# An antibody Fv against a YtkA-like domain, one side chain at a time

The most distinctive residue of this site was an arginine on a short helix of the target, a YtkA-like domain-containing protein. In the starting antibody Fv, light-chain loops surrounded that arginine, while the heavy chain lay across neighbouring strands rich in charged side chains.

Target sequence: MDFTFIFTLSLALIGCSQNYQAQPSELSIAHINENYSQDIMITDGRVVERSFEVKTNFPSDMGVEVKPININDISAYNKLRVEGVPKYKGVYDISISMGFYGAGDDEFSKAYKFVVD

Starting Fv: VH: EVQLQESGPSLVKPSQTLSLTCSVTGDSITDFEWSWIRKFPGNKLEYMGYIVGERIIYYHPSLKSRISITRDTSKNQYYLQLNSVTTEDTATYYCARSLMFYWGQGTSVTVSS VL: DIVLTQSPATLSVTPGDSVSLSCRASQSVSEFLHWYQQKSHESPRLLIKYADSLHSGIPSRFSGSGSGTDFTLSINSVETEDFGMYFCQQGRENPRTFGGGTKLEIK

Predicted starting complex, target first:
């Protein structure tokens, strides 16, 4: 006497939202007059280049910029670097914002604290 | 869904300070650019300024001596303060998030003695 | 400041007409030009971002074109809900500025 117990698992359709992320979640501490380099990776979507913006409260001669690591990369604005030689001690903000290829009007923003000791 | 709502007085006397609150639901104000815009009688729009993060603030140069934009992330609110108002500050005031351009409902403020 | 000049100031049309609204910048804003609609007693609504990108939920009868200094909002077959004010706004530099608007009204 065979009895086979067939257990079927039905997967419920779960609505997905895009959960864009910037890594790391915090920037490493910089030191005045020393070379600084920190990579930022944007994941879970390809950035639309024209939508990318950087805002800071840096003095105009701060010496630190946020740029694509390789501007010729097809995903250039997904791979960013905060780099330079900071000229002033203090606590600053770096904000990045962007849109993504695909349907809808998805957008993402991340405000980083940038500490120069 | 992100929603913004302005609140504050509808009537302010000349030389007083106009104080408005924008209450935000559906997302945190920790990120993104949070703006104040006003519409004068006659349909002229003016971008007054914004706050991003803790320390990135922009004010329209014509307002810079008398405007303040601040935030309170624990309340998910940001604020406009405009000192020394005149009848020329009579307008509908909007709060907005600029990337997606979400707008509040607007609040009408009259400056009159 | 970058001045945005919208023309015409008023455009009177019959539902079903196709129309174009102009926005001219006093200096290049590249593609950082956005279009808003504002109906009576409502907040502005984003229609077009970055000159030519249709915002989510906006009907496909709306389209944008242009770059630099000359920009156009087109409405193909105007519907009764389209009447109201239309503003362009530049996001290239601070102070961000708006055009004076075009009123789209029923003929």
């Amino acid at each position: 006497m065979d009895f086979t117990f067939i257990f079927t698992l039905s997967l419920a359709l779960i609505g997905c939202s895009q959960n864009y992320q910037a890594q790391p979640s915090e920037l490493s501490i910089a030191h005045i007059n020393e070379n600084y380099s920190q990579d930022i990776m944007i994941t879970d979507g390809r950035v639309v280049e024209r939508s990318f913006e950087v805002k800071t409260n840096f003095p105009s001669d701060m010496g630190v910029e946020v740029k694509p690591i390789n501007i010729n990369d097809i995903s250039a604005y997904n791979k960013l670097r905060v780099e330079g030689v900071p000229k002033y001690k203090g606590v600053y903000d770096i904000s990045i914002s962007m849109g993504f290829y695909g349907a809808g009007d998805d957008e993402f923003s991340k405000a980083y604290k940038f500490v120069v000791d | 869904e992100v929603q913004l709502q302005e609140s504050g007085p509808s009537l302010v006397k000349p030389s007083q300070t106009l104080s408005l609150t924008c209450s935000v639901t559906g997302d945190s104000i920790t990120d993104f650019e949070w703006s104040w815009i006003r519409k004068f009688p006659g349909n002229k729009l003016e971008y007054m300024g914004y706050i991003v993060g803790e320390r990135i603030i922009y004010y329209h140069p014509s307002l810079k001596s008398r405007i303040s934009i601040t935030r309170d992330t624990s309340k998910n609110q940001y604020y406009l303060q405009l000192n020394s108002v005149t009848t020329e500050d009579t307008a509908t005031y909007y709060c907005a998030r600029s990337l997606m351009f979400y707008w509040g409902q607007g609040t009408s403020v009259t400056v009159s003695s | 400041d970058i001045v945005l000049t919208q023309s015409p100031a008023t455009l009177s049309v019959t539902p079903g007409d196709s129309v174009s609204l102009s926005c001219r910048a006093s200096q290049s804003v590249s593609e950082f030009l956005h279009w808003y609609q504002q109906k009576s007693h409502e907040s502005p609504r984003l229609l077009i971002k970055y000159a030519d990108s249709l915002h989510s939920g906006i009907p496909s009868r709306f389209s944008g074109s242009g770059s630099g200094t000359d920009f156009t909002l087109s409405i193909n077959s105007v519907e009764t809900e389209d009447f109201g004010m239309y503003f362009c706004q530049q996001g290239r530099e601070n102070p961000r500025t708006f055009g004076g608007g075009t009123k789209l009204e029923i003929k």

Nothing here was measured at the bench: every structure and every effect on binding came from a model. Numbering runs sequentially along each chain and follows no antibody scheme. Each variant was built on the best design so far, the current lead, and compared with it.

## The CDR-H3 and CDR-L1 contacts

Heavy-chain p.Met100Asn with light-chain p.Glu31Gln sharply reduced predicted engagement of the target. Met100 had rested against the target's Asp105 and Glu107, and Glu31 had formed a salt bridge with its Arg50. Glutamine keeps glutamate's shape without the charge, which may have mattered, but the variant could not be placed reliably and neither substitution was tested alone here.

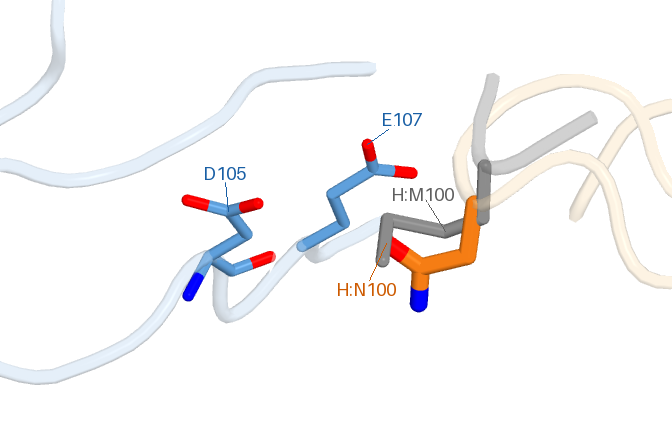
Heavy-chain p.Met100Asn near Asp105 and Glu107, with the old side chain in gray, the new one in orange and target residues in blue. The close-ups each come from a single predicted structure, whose polar contacts are dashed; the text goes by what most predictions agree on, which may be fewer bonds.

## CDR-H2 along the target's strands

Once heavy-chain p.Gly53Asp was introduced, the modelled interaction weakened greatly. Gly53 had only grazed the target's Asp93 and Ala111. No dependable binding arrangement emerged, but placing one carboxylate beside another at Asp93 would plausibly cause repulsion.

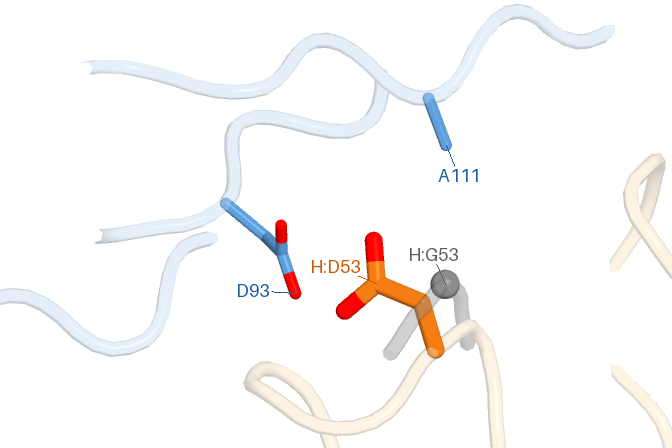
Heavy-chain p.Gly53Asp, laid onto the earlier design's pose, beside target Asp93 and Ala111.

Heavy-chain p.Tyr50Arg seemed to hurt predicted binding badly. The tyrosine had lain against the target's Lys55, whose long aliphatic stem suits an aromatic neighbour. Arginine would remove the ring and bring like charges together, although the model settled on no convincing complex in which to check this.

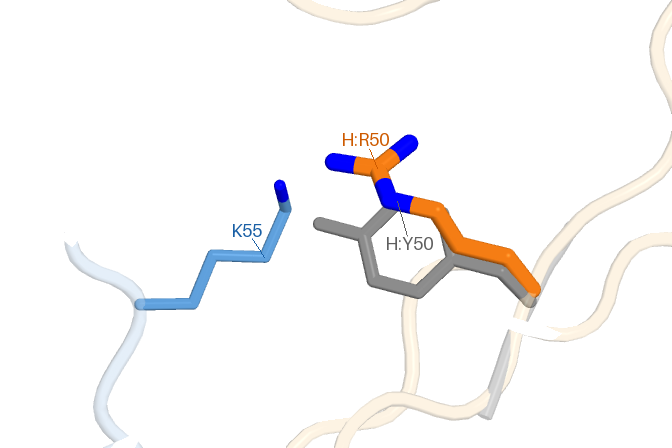
Heavy-chain p.Tyr50Arg, laid onto the earlier design's pose, beside target Lys55.

It would seem that heavy-chain p.Gly53Thr left predicted affinity higher. Where glycine had scarcely reached the target's Asp93, threonine sat against it and formed a hydrogen bond. A small, neutral hydroxyl donor suits a carboxylate, which probably explains the contrast with aspartate. Heavy-chain Glu54 and Arg55 lost their backbone hydrogen bonds to Asp93, while Arg55 picked up contact with target Asn57. This variant became the current lead.

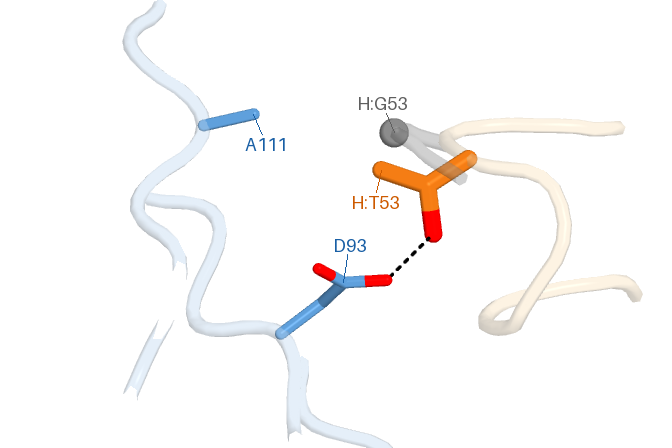
Heavy-chain p.Gly53Thr with target Asp93 and Ala111.

Heavy-chain p.Arg55Leu together with light-chain p.Ser53Trp improved computed engagement. Leucine gave up arginine's salt bridge to target Asp93 and its contact with Val91, but stayed against Asn57 and Asp93. Tryptophan exchanged serine's hydrogen bond to target Arg50 for nonpolar contact with Val48, and light-chain Tyr50 gained a backbone hydrogen bond to Arg50. Exposed polar pairs compete with water, so the trade may have been cheap, though the credit could not be divided. Both substitutions joined Thr53 in the current lead.

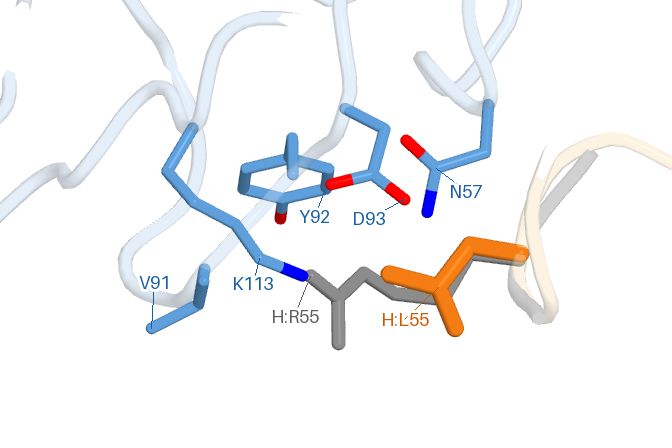
Heavy-chain p.Arg55Leu among target Asn57, Val91, Tyr92, Asp93 and Lys113.

With heavy-chain p.Tyr50Ser and p.Thr53Gly in place, the predicted interaction weakened. Serine no longer held contact with target Lys55, and glycine surrendered the threonine's hydrogen bond to Asp93. Heavy-chain Glu54 regained its backbone bond to Asp93 and found a salt bridge with target Lys113, apparently too little compensation. The reversal at position 53 fitted the earlier gain, but the serine may also have contributed.

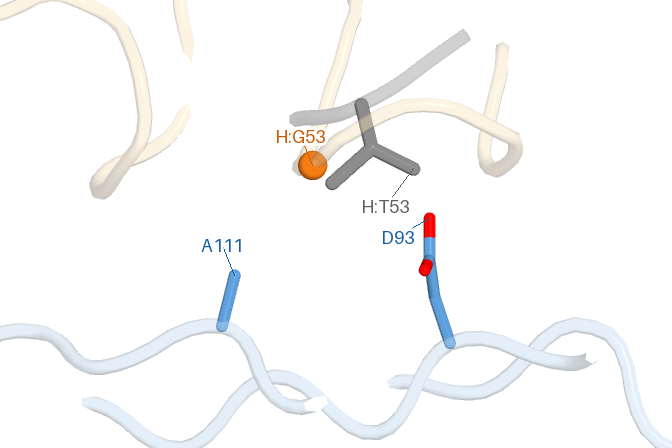
Heavy-chain p.Thr53Gly with target Asp93 and Ala111.

## Across CDR-H3, CDR-H2 and CDR-L2

Heavy-chain p.Leu99Tyr with light-chain p.His55Lys seemed not to matter for predicted binding. Leu99 had nestled against the target's Met98 and Glu107, whereas tyrosine hydrogen-bonded to its Glu53, Lys55 and Ser97. Meanwhile, the new lysine hardly reached target Asp105, to which histidine had been hydrogen-bonded, despite the favourable charge. Gains and losses may have cancelled, and neither substitution was kept.

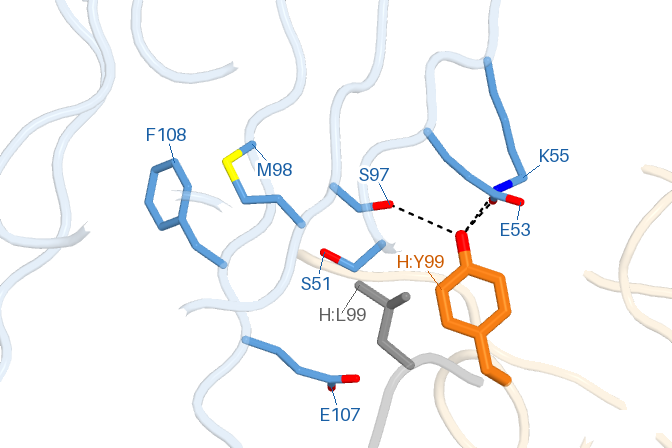
Heavy-chain p.Leu99Tyr among target residues including Glu53, Lys55, Ser97, Met98 and Glu107.

Heavy-chain p.Val52Ala appeared to leave modelled affinity much lower. Valine had only brushed the target's Lys55 and Ser95, and alanine still brushed Ser95. Light-chain Glu31 also lost its packing against target Arg50. These small changes did not explain so large a drop; perhaps the branched valine helped hold CDR-H2 in shape.

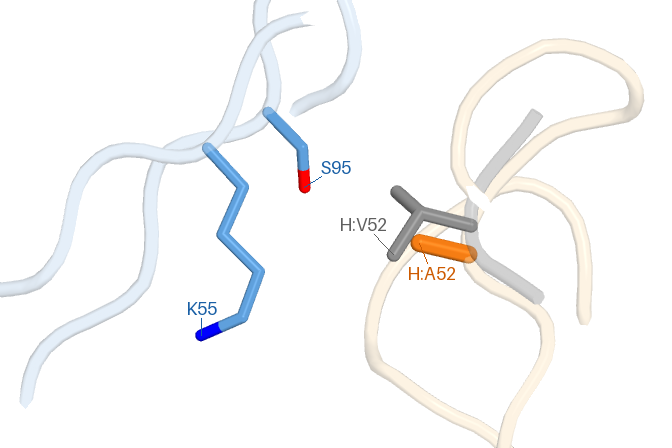
Heavy-chain p.Val52Ala near target Lys55 and Ser95.

The effect of light-chain p.Tyr50Arg was a steep fall in predicted engagement. This tyrosine had packed against the target's Arg50 and Ser51, with a backbone hydrogen bond to Arg50. The variant had no trustworthy placement, but exchanging an aromatic ring for a positive charge next to an arginine was a likely cause.

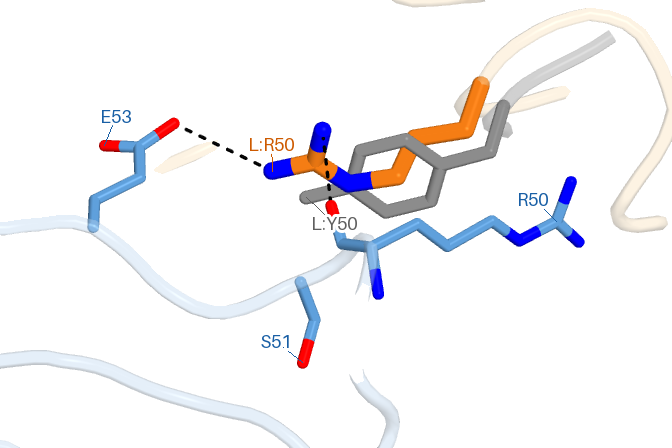
Light-chain p.Tyr50Arg near target Arg50, Ser51 and Glu53.

Once heavy-chain p.Ile56Gly and light-chain p.Trp53Phe were introduced, the computed interaction became far weaker. Ile56 had covered the target's Lys55, Thr56 and Asp93, and Trp53 had leaned on its Val48. Glycine removes a side chain and loosens the backbone, making it the more drastic change chemically. With no reliable complex and no separate tests, however, either could have been responsible.

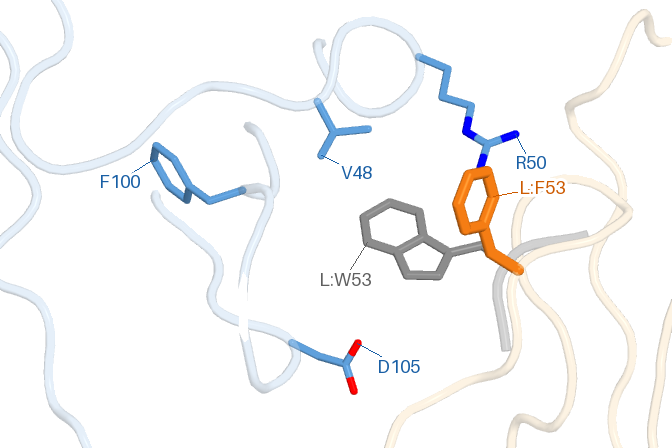
Light-chain p.Trp53Phe, laid onto the earlier design's pose, near target Val48, Arg50, Phe100 and Asp105.

## Around the target's Glu107, Arg50 and Lys55

Heavy-chain p.Met100Asn, now on its own, seemed to make little difference to predicted binding. Asparagine kept methionine's backbone hydrogen bond to target Glu107 and added hydrogen bonds to that residue and to the backbone of Asp105. Polar contacts apparently stood in for methionine's packing, and the current lead stayed as it was. This cast suspicion on light-chain p.Glu31Gln in the earlier pairing, although the background had since changed.

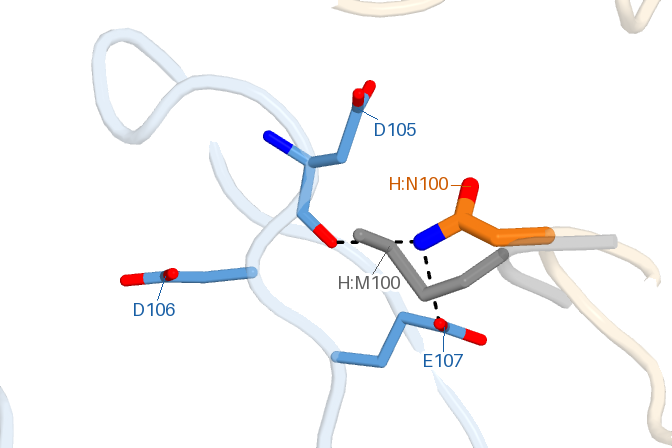
Heavy-chain p.Met100Asn with target Asp105, Asp106 and Glu107.

It would seem that heavy-chain p.Met100His with light-chain p.Glu31Arg left predicted affinity far lower. Histidine kept no stable contact with the target, losing methionine's hold on Asp105 and Glu107. The new arginine still touched target Arg50, but a salt bridge had become a meeting of like charges. Both changes looked unfavourable, and their shares were unknown.

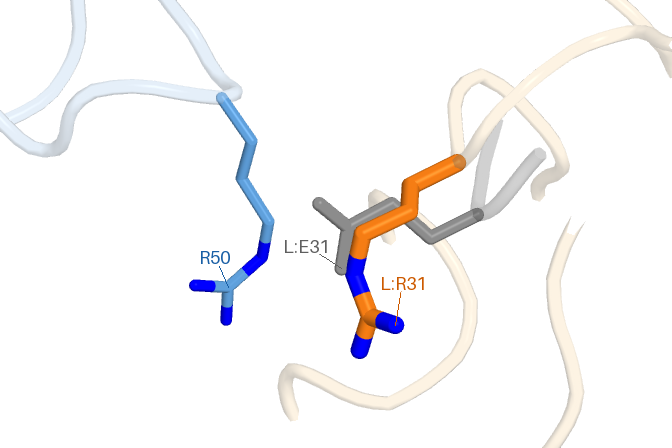
Light-chain p.Glu31Arg beside target Arg50.

Heavy-chain p.Tyr50Pro greatly reduced modelled engagement. Proline lost the tyrosine's contact with target Lys55, and although heavy-chain Tyr58 took up packing there, contacts with target Ser109, Asn57 and Arg50 slipped elsewhere. Proline may also have distorted the strand leading into CDR-H2. Arginine, serine and proline all lacked the ring and all appeared in poorer variants, suggesting that the ring mattered.

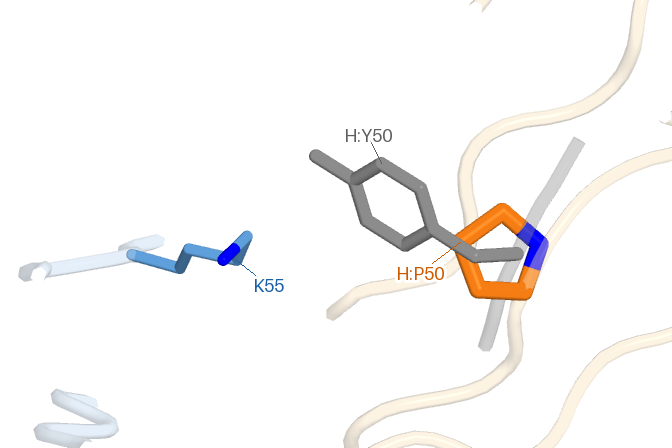
Heavy-chain p.Tyr50Pro beside target Lys55.

When heavy-chain p.Phe32Leu and light-chain p.Asp52Tyr were combined, the predicted interaction weakened markedly. Leucine preserved phenylalanine's contacts with the target's Glu107, Phe108 and Ser109, including the backbone hydrogen bond to Ser109. Tyrosine touched target Arg50 but could not replace aspartate's salt bridge. That lost charge was the more visible explanation, though the smaller leucine may have fitted less snugly, and heavy-chain Asp31 and Met100 also lost some packing.

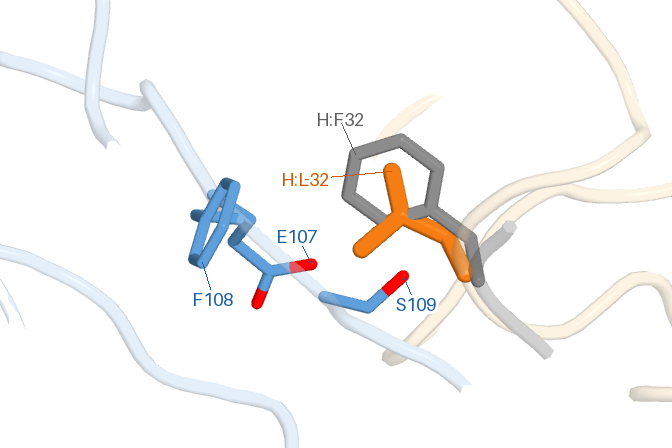
Heavy-chain p.Phe32Leu against target Glu107, Phe108 and Ser109.

## Rim positions and the base of CDR-H3

Heavy-chain p.Leu55Val with p.Phe101Leu seemed to hurt predicted binding. Valine touched the same target residues as leucine had, Asn57 and Asp93, while Leu101 lost phenylalanine's faint contact with Glu107. The contacts offered little explanation, though both substitutions trimmed nonpolar bulk.

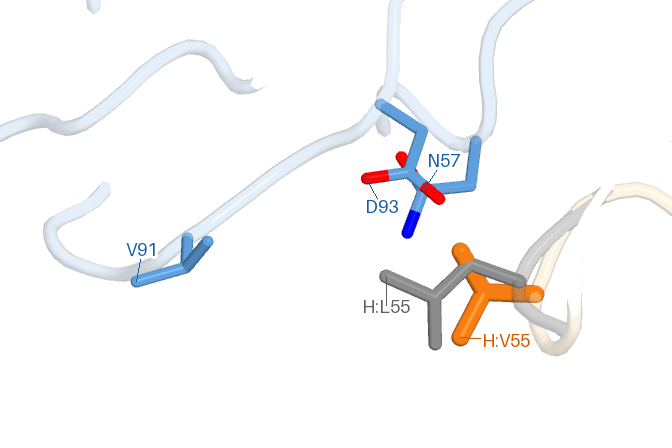
Heavy-chain p.Leu55Val near target Asn57, Val91 and Asp93.

Light-chain p.Phe32Tyr appeared to leave computed affinity where it was. Both rings merely skimmed target Arg50, and the added hydroxyl found no partner on the target. The current lead kept its phenylalanine.

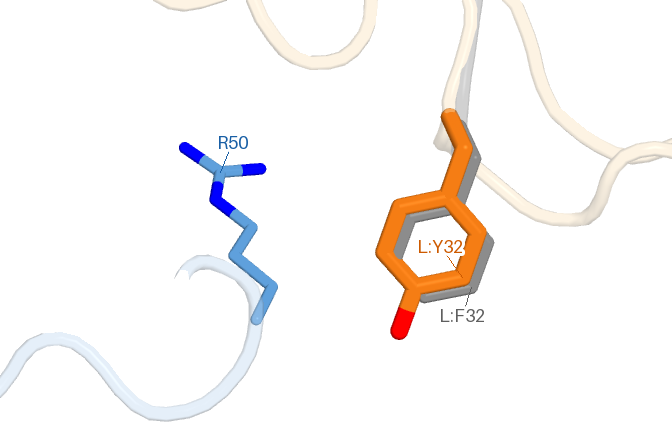
Light-chain p.Phe32Tyr near target Arg50.

Heavy-chain p.Arg97Trp cut predicted engagement severely. Arginine had formed a salt bridge with target Glu107, whereas tryptophan made no lasting target contact. Heavy-chain Ser98 and Phe101 picked up contacts with Glu107, but Met100 lost its packing there and Phe32 lost its backbone bond to Ser109. Neutral neighbours apparently could not replace the positive charge, and the bulky ring may have disturbed the loop.

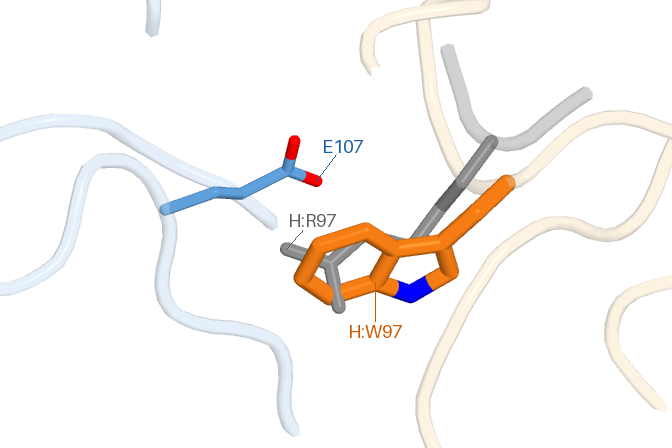
Heavy-chain p.Arg97Trp near target Glu107.

After light-chain p.Phe32Val, the modelled interaction persisted essentially unaltered. Valine lost the ring's slight contact with target Arg50, and light-chain Tyr50 lost its backbone hydrogen bond to that residue. Since both tyrosine and valine were tolerated, this position probably contributed little. The substitution was not carried forward.

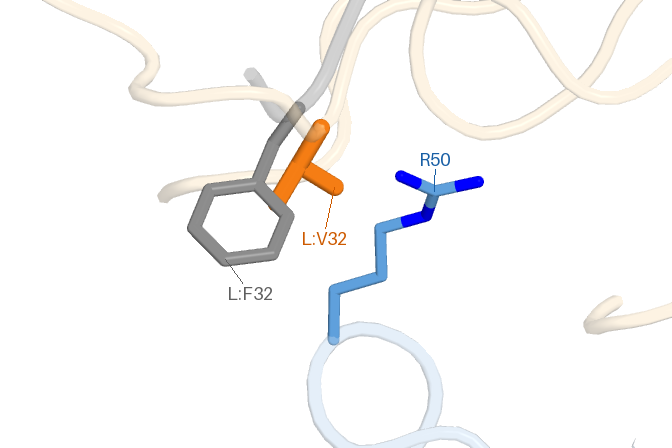
Light-chain p.Phe32Val near target Arg50.

## The whole interface

The best design overall carried heavy-chain p.Gly53Thr and p.Arg55Leu with light-chain p.Ser53Trp. It was predicted to bind better than the starting Fv, and its interface was modelled with confidence.

Final Fv: VH: EVQLQESGPSLVKPSQTLSLTCSVTGDSITDFEWSWIRKFPGNKLEYMGYIVTELIIYYHPSLKSRISITRDTSKNQYYLQLNSVTTEDTATYYCARSLMFYWGQGTSVTVSS VL: DIVLTQSPATLSVTPGDSVSLSCRASQSVSEFLHWYQQKSHESPRLLIKYADWLHSGIPSRFSGSGSGTDFTLSINSVETEDFGMYFCQQGRENPRTFGGGTKLEIK

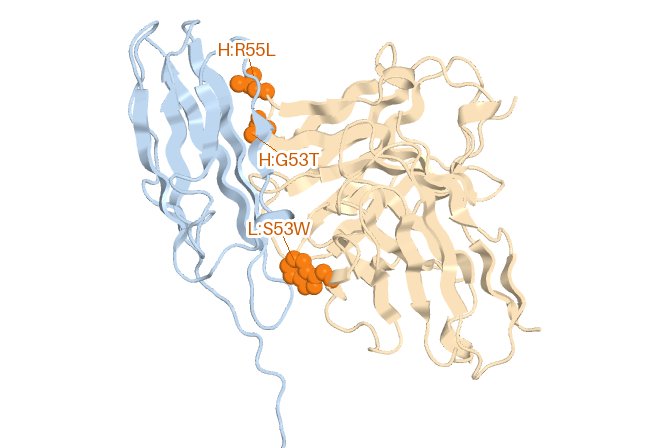
The final complex, with the target in pale blue, the binder in pale orange and side chains that differ from the start as orange spheres.

The predictions favoured a binder that met the target's charged side chains with suitable partners. Around target Arg50, that meant aromatic light-chain Tyr50 and acidic light-chain Glu31 and Asp52, although the acids were only changed in paired variants. Target Glu107 was best served by positive heavy-chain Arg97, with methionine or asparagine at heavy-chain position 100 and Phe32 lying along the adjoining strand.

On the CDR-H2 side, the predictions favoured a small hydroxyl donor at heavy-chain position 53 for target Asp93, and the ring of heavy-chain Tyr50 against Lys55. Branched heavy-chain Val52 was worth keeping despite its slight contact, and probably Ile56 too. Heavy-chain Leu55 and light-chain Trp53, the latter reaching target Val48, were supported as a pair, while light-chain position 32 appeared permissive.

The changes to avoid, according to these predictions, were a new positive charge beside target Arg50 or Lys55, an acid beside Asp93, loss of the salt bridge to Glu107, and smaller side chains or proline in the CDR-H2 positions facing Lys55.